User: How does this starting minibinder sit on its target, flavoredoxin from Clostridium?

Target: MIKRFVSYNENLEKNIELLSKGIFLTTKSGSKVNSMTIAWGSIGFMWGKPVFTVMVRPQRYTYGIIEKTNEFTVTIPYKNVDKEIAFLGTKSGKDINKLAQLNIDTRESEKINTPVLNMEGMHFECRVLYKTTMSDKNLNEDIKNSKYPLEDYHTIYFGEIVSSYIIK

Starting binder: QEEEEFEEDFDMDADMARRLARALAEEGDEEIMRPYHRYVARYARRNGVSAETIAEAERLFDEGGDLEEIVSLLFQ

Folding the sequences together gives this model.
């Protein structure tokens, strides 16, 4: 597979469409690489920098890793990976190696220690600039009632996109 | 704690839940379908779906029912 460096906003319309259908957030703790499926986030520009926002509940295995490393990668797959989306989105990596169970390889990142998934798609290497945990005081009531009935609010991580590329 | 043992977090809508159920059913792999079913049922319970509906979905799954139809029941 061939890597082509591109601007963070390459394929933006396609990437935003795919985001809502399930994409992969990857983290690394020591030698263990873990990925989870996400479907909420944004690609934008803040603080004079390209930013990828991701949302992670504090109760998730991935949360503890990002809190320590302050980095993550995002892979937007350009092939049908619905089985992988379902598995990586519904199993905790706490006690298992999910990527090994799916036979998903990783590739070393260009700018950070966290790898990207070795699959066709667009990849974003991110360093955390800012985070905030949502509170009910600032949240639209309909969203609170429909998405947070257990009050398990997400932490929103604002990651500077320090490298972006397409693997084909 | 049980929450830490079971789930990575992403929020489903009904269309995504059915799409993923269809893909898993085509593969026919119970080792993947069962965790997915358990996750969707738990997600539905957290979002106020009745215990009766969840029990019906579990029964249909145990009887070998169509995973996409079962998931649709949980996301009414």
């Amino acid at each position: 597979m061939i890597k082509r460096f591109v601007s963070y906003n390459e394929n933006l319309e396609k990437n935003i469409e795919l985001l809502s259908k399930g994409i992969f957030l990857t983290t690394k703790s020591g030698s263990k690489v873990n990925s989870m499926t996400i479907a909420w986030g944004s690609i934008g520009f803040m603080w004079g920098k390209p930013v990828f926002t991701v949302m992670v509940r504090p109760q998730r295995y991935t949360y503890g890793i990002i809190e320590k490393t302050n980095e993550f990668t995002v892979t937007i797959p350009y092939k049908n990976v619905d089985k992988e989306i379902a598995f990586l989105g519904t199993k905790s990596g706490k006690d298992i190696n999910k990527l090994a169970q799916l036979n998903i390889d990783t590739r070393e990142s260009e700018k950070i220690n966290t790898p990207v998934l070795n699959m066709e798609g667009m990849h974003f290497e991110c360093r955390v600039l800012y985070k905030t945990t949502m509170s009910d005081k600032n949240l639209n009531e309909d969203i609170k009632n429909s998405k947070y009935p257990l009050e398990d609010y997400h932490t929103i991580y604002f990651g500077e996109i320090v490298s972006s590329y397409i693997i084909k | 704690q049980e929450e830490e043992e079971f789930e990575e977090d992403f929020d489903m809508d009904a269309d995504m839940a059915r799409r993923l159920a269809r893909a898993l059913a085509e593969e026919g792999d119970e080792e993947i379908m069962r965790p997915y079913h358990r996750y969707v049922a738990r997600y539905a319970r957290r979002n106020g779906v009745s215990a009766e509906t969840i029990a019906e979905a579990e029964r249909l799954f145990d009887e070998g029912g169509d995973l996409e139809e079962i998931v649709s029941l949980l996301f009414q």

Expert: The binder's acidic opening loop runs past target Arg57 and Arg60, setting Phe10 against target Thr37 and Gly89. Its first helix lies against target Lys21 and the Asp82 to Ala86 stretch, while its second reaches target Thr90 and Leu150. All structures and binding effects here are computed from a prediction model's rating of the interface, not measured.

User: With that as the reference, what do p.Glu7Leu and p.Asp11Pro do?

Expert: Binder Glu7 only grazes the target, while Asp11 meets target Trp40 and forms a salt bridge with Arg57. The candidate scores about level, so the reference stays. In a shifted pose, Leu7 meets target Thr90, perhaps offsetting the lost bridge.

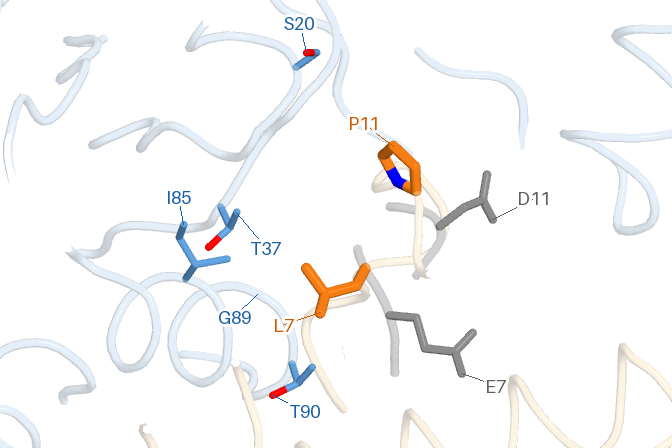
Substitutions p.Glu7Leu and p.Asp11Pro near target Ser20 and Thr90, with old side chains gray, new ones orange and target residues blue. Throughout, dashed lines are the polar contacts of just the one model drawn; only those that persist from model to model count as bonds in the text.

User: What about p.Glu8Asp, p.Glu27Ser, p.Ile32Met and p.Pro35Asp?

Expert: Binder Glu8 hydrogen-bonds to target Thr62, Glu27 and Ile32 touch target Lys83, and Pro35 brushes target Lys91. This candidate is superior by the score and becomes the reference. Asp8 adds a hydrogen bond to target Asn34 and a salt bridge to Lys98, Met32 reaches target Phe87, and Asp35 pairs with target Lys91. The new charge pairs plausibly help, though no substitution is isolated.

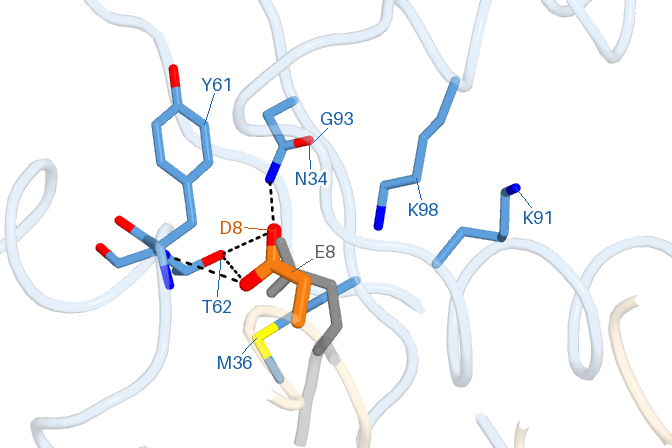
Substitution p.Glu8Asp among target Asn34, Thr62 and Lys98.

User: And p.Tyr43Glu with p.Asn47Arg?

Expert: In the binder's second helix, Tyr43 has no lasting contact and Asn47 skims target Pro149. The score is essentially unchanged, and neither is kept. Neither new side chain engages the target, which probably explains it.

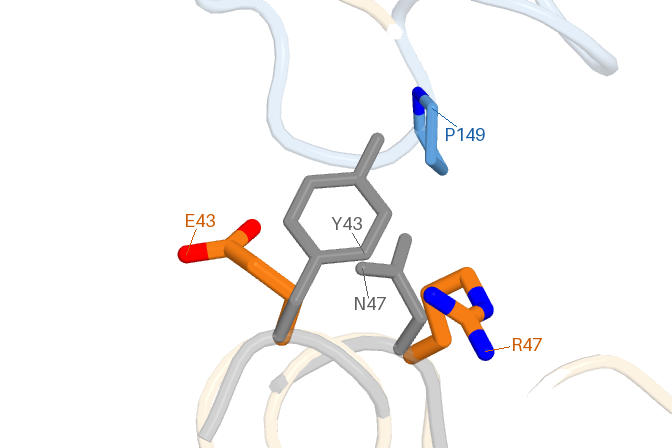
Substitutions p.Tyr43Glu and p.Asn47Arg, shown with target Pro149.

User: How do p.Asp9Gly and p.Met12Pro fare?

Expert: Binder Asp9 holds target Arg60 by a salt bridge and a backbone hydrogen bond, while Met12 grazes target Thr90. The pair scores above the reference and replaces it. Gly9 keeps the backbone bond and Pro12 makes no lasting contact; elsewhere, binder Met16 gains target Ala39 and binder Arg46 pairs with target Asp152. Flexible glycine and rigid proline may together help the loop settle.

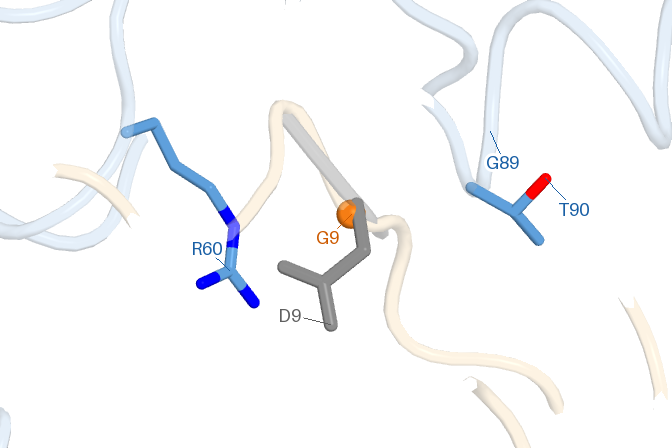
Substitution p.Asp9Gly beside target Arg60, Gly89 and Thr90.

User: What of p.Glu4His, p.Asp8Thr, p.Gly9Leu and p.Arg46Leu?

Expert: Binder Glu4 is peripheral, whereas Asp8, Gly9 and Arg46 hold target Lys98, Arg60 and Asp152 respectively. The candidate roughly ties with the reference, which stays. The pose moves and both salt bridges go, but Leu9 against target Thr90 and Lys91, and Leu46 against target Pro149, may compensate.

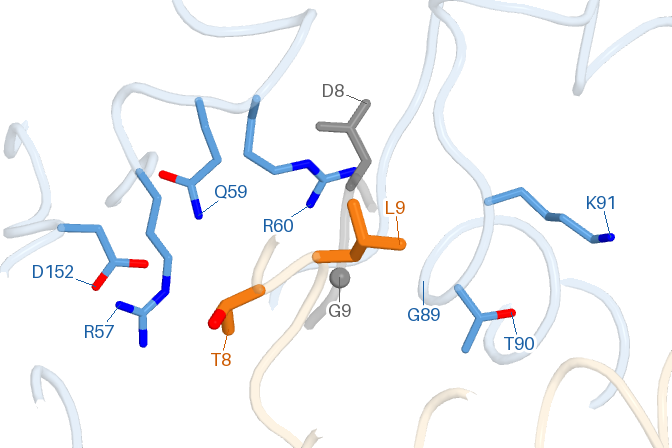
Substitutions p.Asp8Thr and p.Gly9Leu near target Arg57, Arg60 and Thr90.

User: And p.Glu2Leu, p.Asp8Leu, p.Arg19Thr and p.Leu20Lys?

Expert: Binder Glu2 is free, Asp8 has its polar network, Arg19 pairs with target Asp82, and Leu20 rests on target Asp82, Ile85 and Ala86. This set scores far below the reference. No reliable placement emerges, so contacts cannot explain it; losing polar anchors while charging a packed position is a plausible cause.

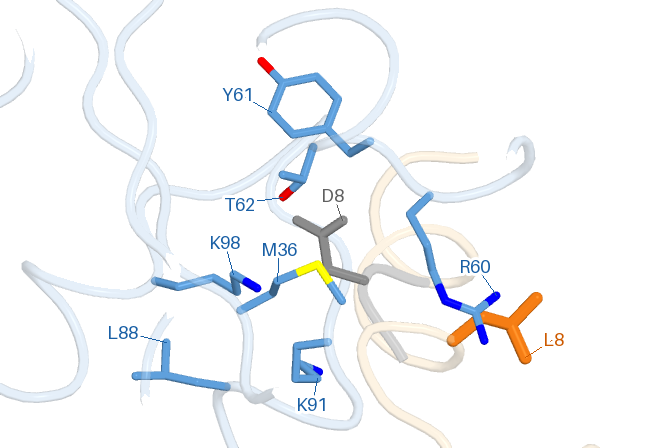
Substitution p.Asp8Leu, overlaid on the earlier pose near target Thr62 and Lys98.

User: What happens with p.Glu7Arg and p.Leu20Gln?

Expert: Binder Glu7 brushes target Tyr61 and its neighbours, and Leu20 covers target Ile85 and Ala86. The result is inferior by the score. Arg7 gains a backbone bond to target Tyr61 and Gln20 keeps leucine's partners, so no lost contact explains it. A polar amide may suit that nonpolar patch poorly.

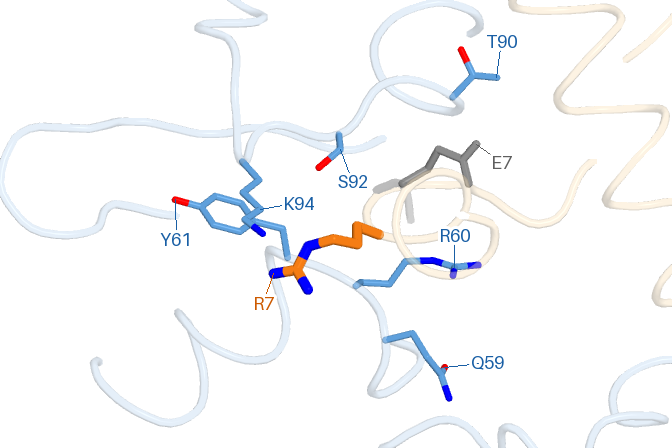
Substitution p.Glu7Arg near target Tyr61 and Ser92.

User: And p.Glu5Met with p.Asp8Ile?

Expert: Binder Glu5 skims the surface, while Asp8 bonds to target Asn34, Thr62 and Lys98. The score hardly moves, and the reference stands. Ile8 lies against target Arg57, and binder Glu7 settles onto target Arg60 and Ser92, suggesting that the loop can find substitutes for the aspartate's network.

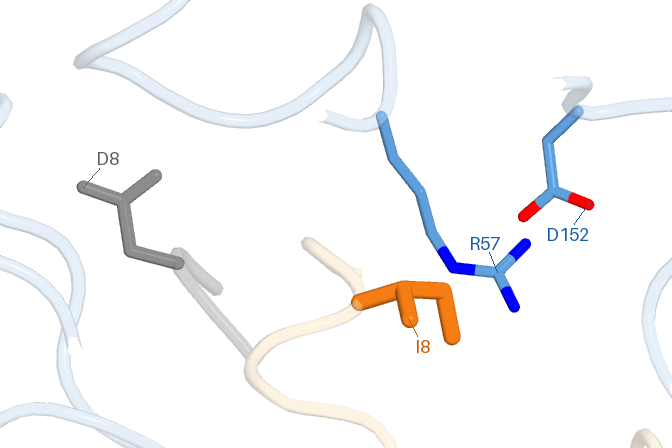
Substitution p.Asp8Ile with target Arg57 and Asp152.

User: How about p.Asp8Gln, p.Met16Ser, p.Leu20Ile and p.Asp35Tyr?

Expert: Binder Asp8 and Asp35 pair with target lysines, Met16 touches target Lys21 and Ala39, and Leu20 sits on its patch. By the score, this candidate is far inferior. The pose shifts, both salt bridges vanish, Ser16 scarcely reaches the target, and Ile20 retains only target Asp82. Thinner packing along the first helix probably contributes.

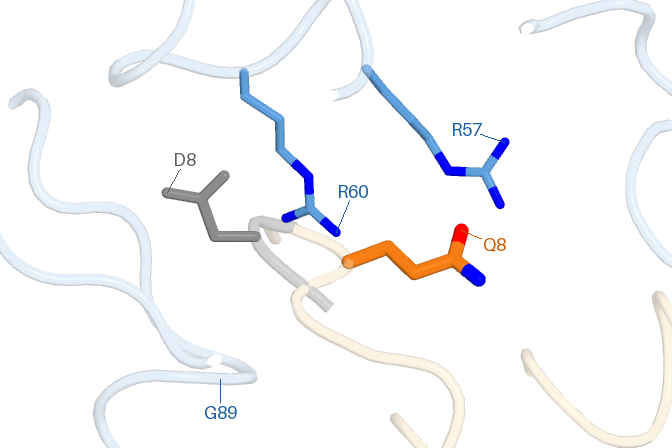
Substitution p.Asp8Gln near target Arg57 and Arg60.

User: What do p.Glu2Tyr and p.Asp11Thr give?

Expert: Binder Glu2 has no partner, but Asp11 engages target Trp40, Arg57 and His154. The candidate scores below the reference. Tyr2 stays free and Thr11 merely brushes target Trp40, so the lost salt bridge and hydrogen bond are likely costs, here without the new contacts that accompanied proline.

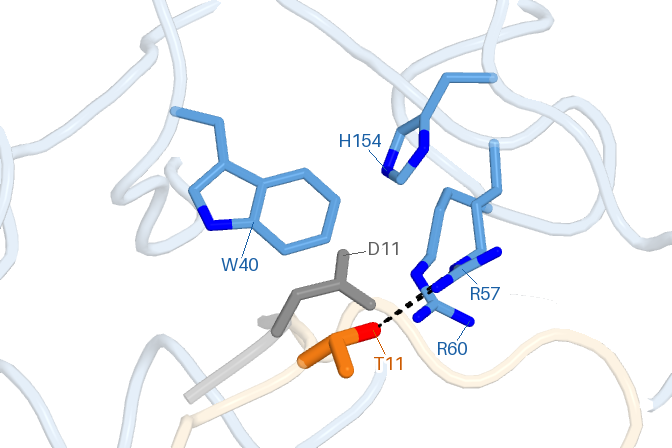
Substitution p.Asp11Thr beside target Trp40, Arg57 and His154.

User: And p.Asp11Tyr with p.Met16Tyr?

Expert: Binder Asp11 has those same three partners, and Met16 lies against target Lys21 and Ala39. Together the substitutions score far below the reference. Tyr11 keeps only target Trp40, Tyr16 only target Lys21, and binder Gly9 and Phe10 lose their backbone bonds in a shifted pose. The bulky rings may pry the loop away.

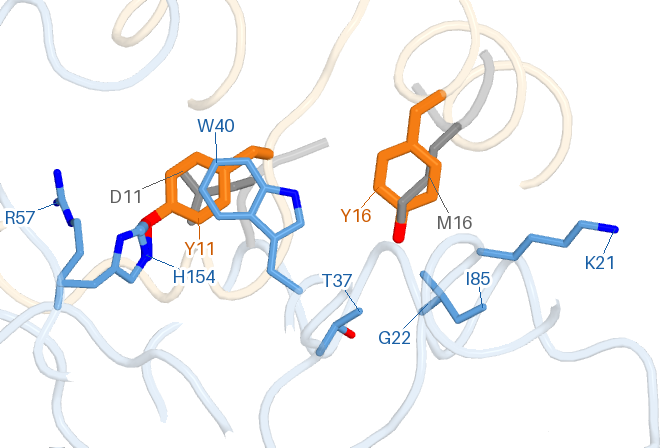
Substitutions p.Asp11Tyr and p.Met16Tyr near target Lys21, Trp40 and Arg57.

User: What about p.Gly9Asn and p.Arg46Glu?

Expert: Binder Gly9 bonds to target Arg60, while Arg46 meets target Leu150 and Asp152. This pair is inferior by the score. Asn9 adds a hydrogen bond to the backbone of target Thr90, but Glu46 loses the salt bridge. Either the charge reversal or the loss of glycine could be responsible.

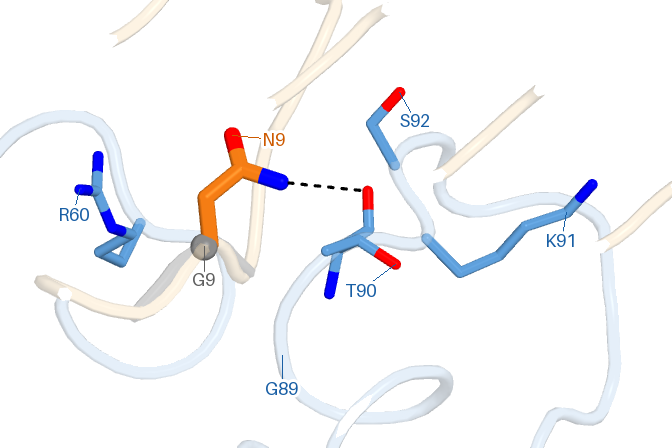
Substitution p.Gly9Asn near target Arg60 and Thr90.

User: And p.Glu5Thr with p.Arg19Glu?

Expert: Binder Glu5 grazes target Gln59, while Arg19 pairs with target Asp82 and bonds to the backbone of target Lys21. The candidate falls far below the reference in score. Thr5 remains marginal, and Glu19 loses contact, probably repelled by target Asp82.

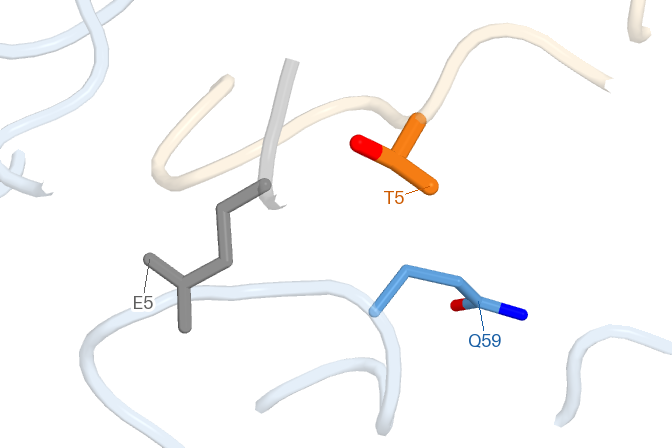
Substitution p.Glu5Thr beside target Gln59.

User: How do p.Glu4Lys and p.Arg19Ala compare?

Expert: Binder Glu4 skims target Gln59 and Lys94, and Arg19 links target Lys21 and Asp82. This candidate scores below the reference. Lys4 is unengaged and Ala19 hardly reaches target Asp82. The drop is milder than with glutamate, consistent with removing an attraction without adding repulsion.

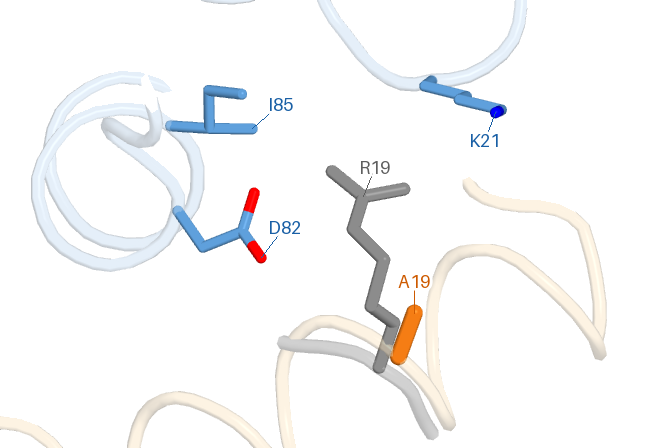
Substitution p.Arg19Ala near target Lys21, Asp82 and Ile85.

User: What of p.Gly9Ala and p.Ser27Asp?

Expert: Binder Gly9 bonds to target Arg60, and Ser27 touches target Lys83. The score marks this candidate as inferior. Ala9 keeps the bond and Asp27 gains a salt bridge to target Lys83, so contacts do not explain the decline. The loop may prefer glycine's backbone freedom.

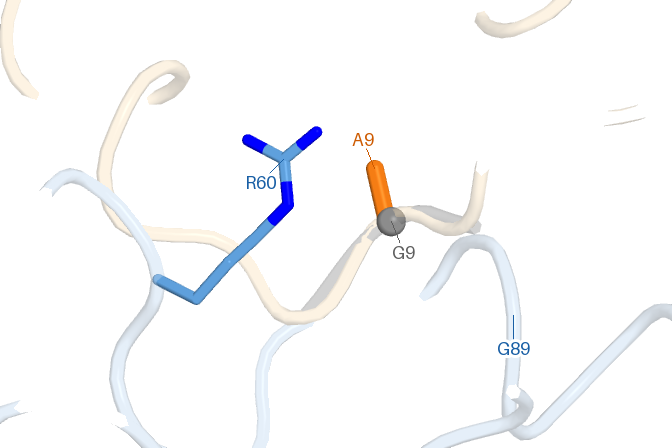
Substitution p.Gly9Ala beside target Arg60 and Gly89.

User: And p.Glu4Asp, p.Glu5Asp, p.Asp35His and p.Asn47Arg?

Expert: Binder Asp35 pairs with target Lys91, and the other three only graze the target. The candidate scores on a par with the reference and is not adopted. His35 hydrogen-bonds to target Thr90, perhaps balancing the salt bridges lost at binder positions 35 and 46.

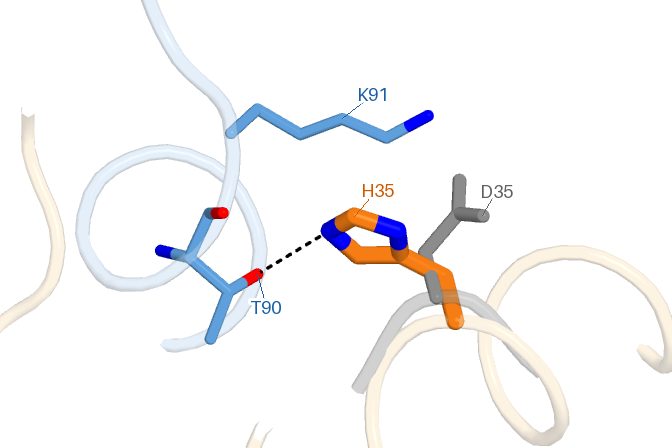
Substitution p.Asp35His with target Thr90 and Lys91.

User: What do p.Leu20Lys and p.Ser27Gln do?

Expert: Binder Leu20 covers target Ile85 and Ala86, and Ser27 meets target Lys83. The pair is far inferior by the score, and its placement is too uncertain to read contacts. Both candidates with Lys20 behave this way, suggesting that the patch tolerates that charge badly.

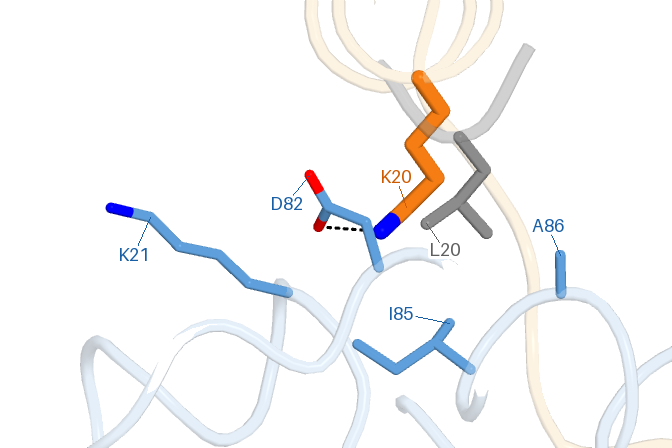
Substitution p.Leu20Lys with target Asp82, Ile85 and Ala86.

User: And p.Glu5Asp with p.Gly9Met?

Expert: Binder Glu5 is marginal, and Gly9 bonds to target Arg60. This candidate scores below the reference. Asp5 is free and Met9 keeps the bond, leaving no clear explanation in the contacts. A preference for glycine again fits, with the earlier leucine perhaps rescued by its different pose.

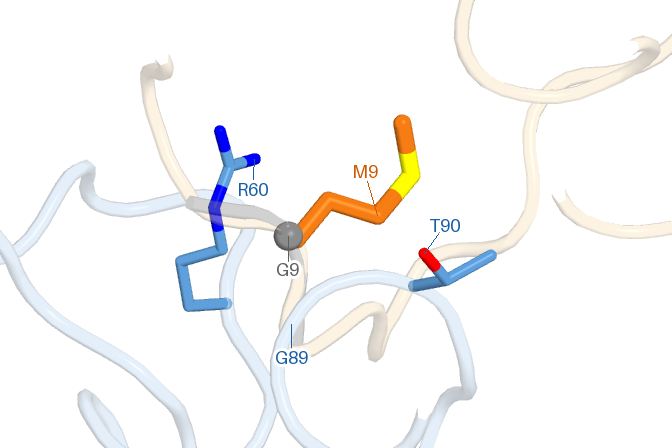
Substitution p.Gly9Met near target Arg60, Gly89 and Thr90.

User: Which design comes out best overall?

Expert: It is the reference carrying p.Glu8Asp, p.Asp9Gly, p.Met12Pro, p.Glu27Ser, p.Ile32Met and p.Pro35Asp. It scores far above the start, with a confidently predicted interface.

Final binder: QEEEEFEDGFDPDADMARRLARALAESGDEEMMRDYHRYVARYARRNGVSAETIAEAERLFDEGGDLEEIVSLLFQ

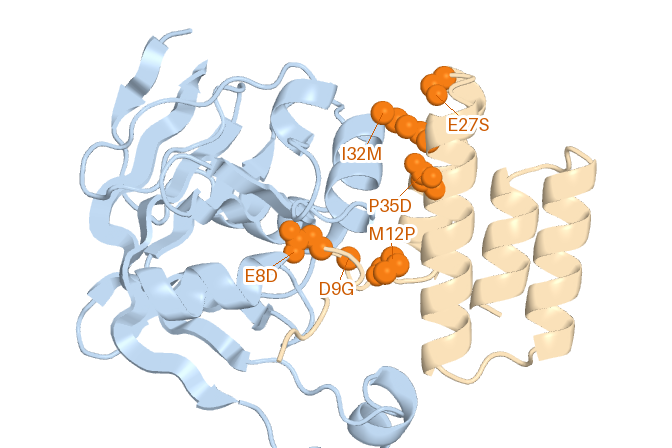
The final complex, with the target pale blue, the binder pale orange and side chains that differ from the start as orange spheres.

User: So what does this target want from a binder?

Expert: On the binder's first helix, the predictions favor a positive Arg19 for target Asp82, a nonpolar Leu20 on target Ile85 and Ala86, and a flexible Met16 by target Lys21 and Ala39. In the loop, they favor Gly9 by target Arg60, Phe10 against target Thr37 and Gly89, and an acidic Asp11 for target Arg57 and His154. Binder Asp8, Asp35 and Arg46 supply complementary charges, but appear replaceable when other contacts form.

Because the substitutions come in groups, each assignment is an inference. Still, the predictions argue against an acid or alanine at binder position 19, polar or charged residues at 20, paired bulky rings at 11 and 16, and most side chains at 9.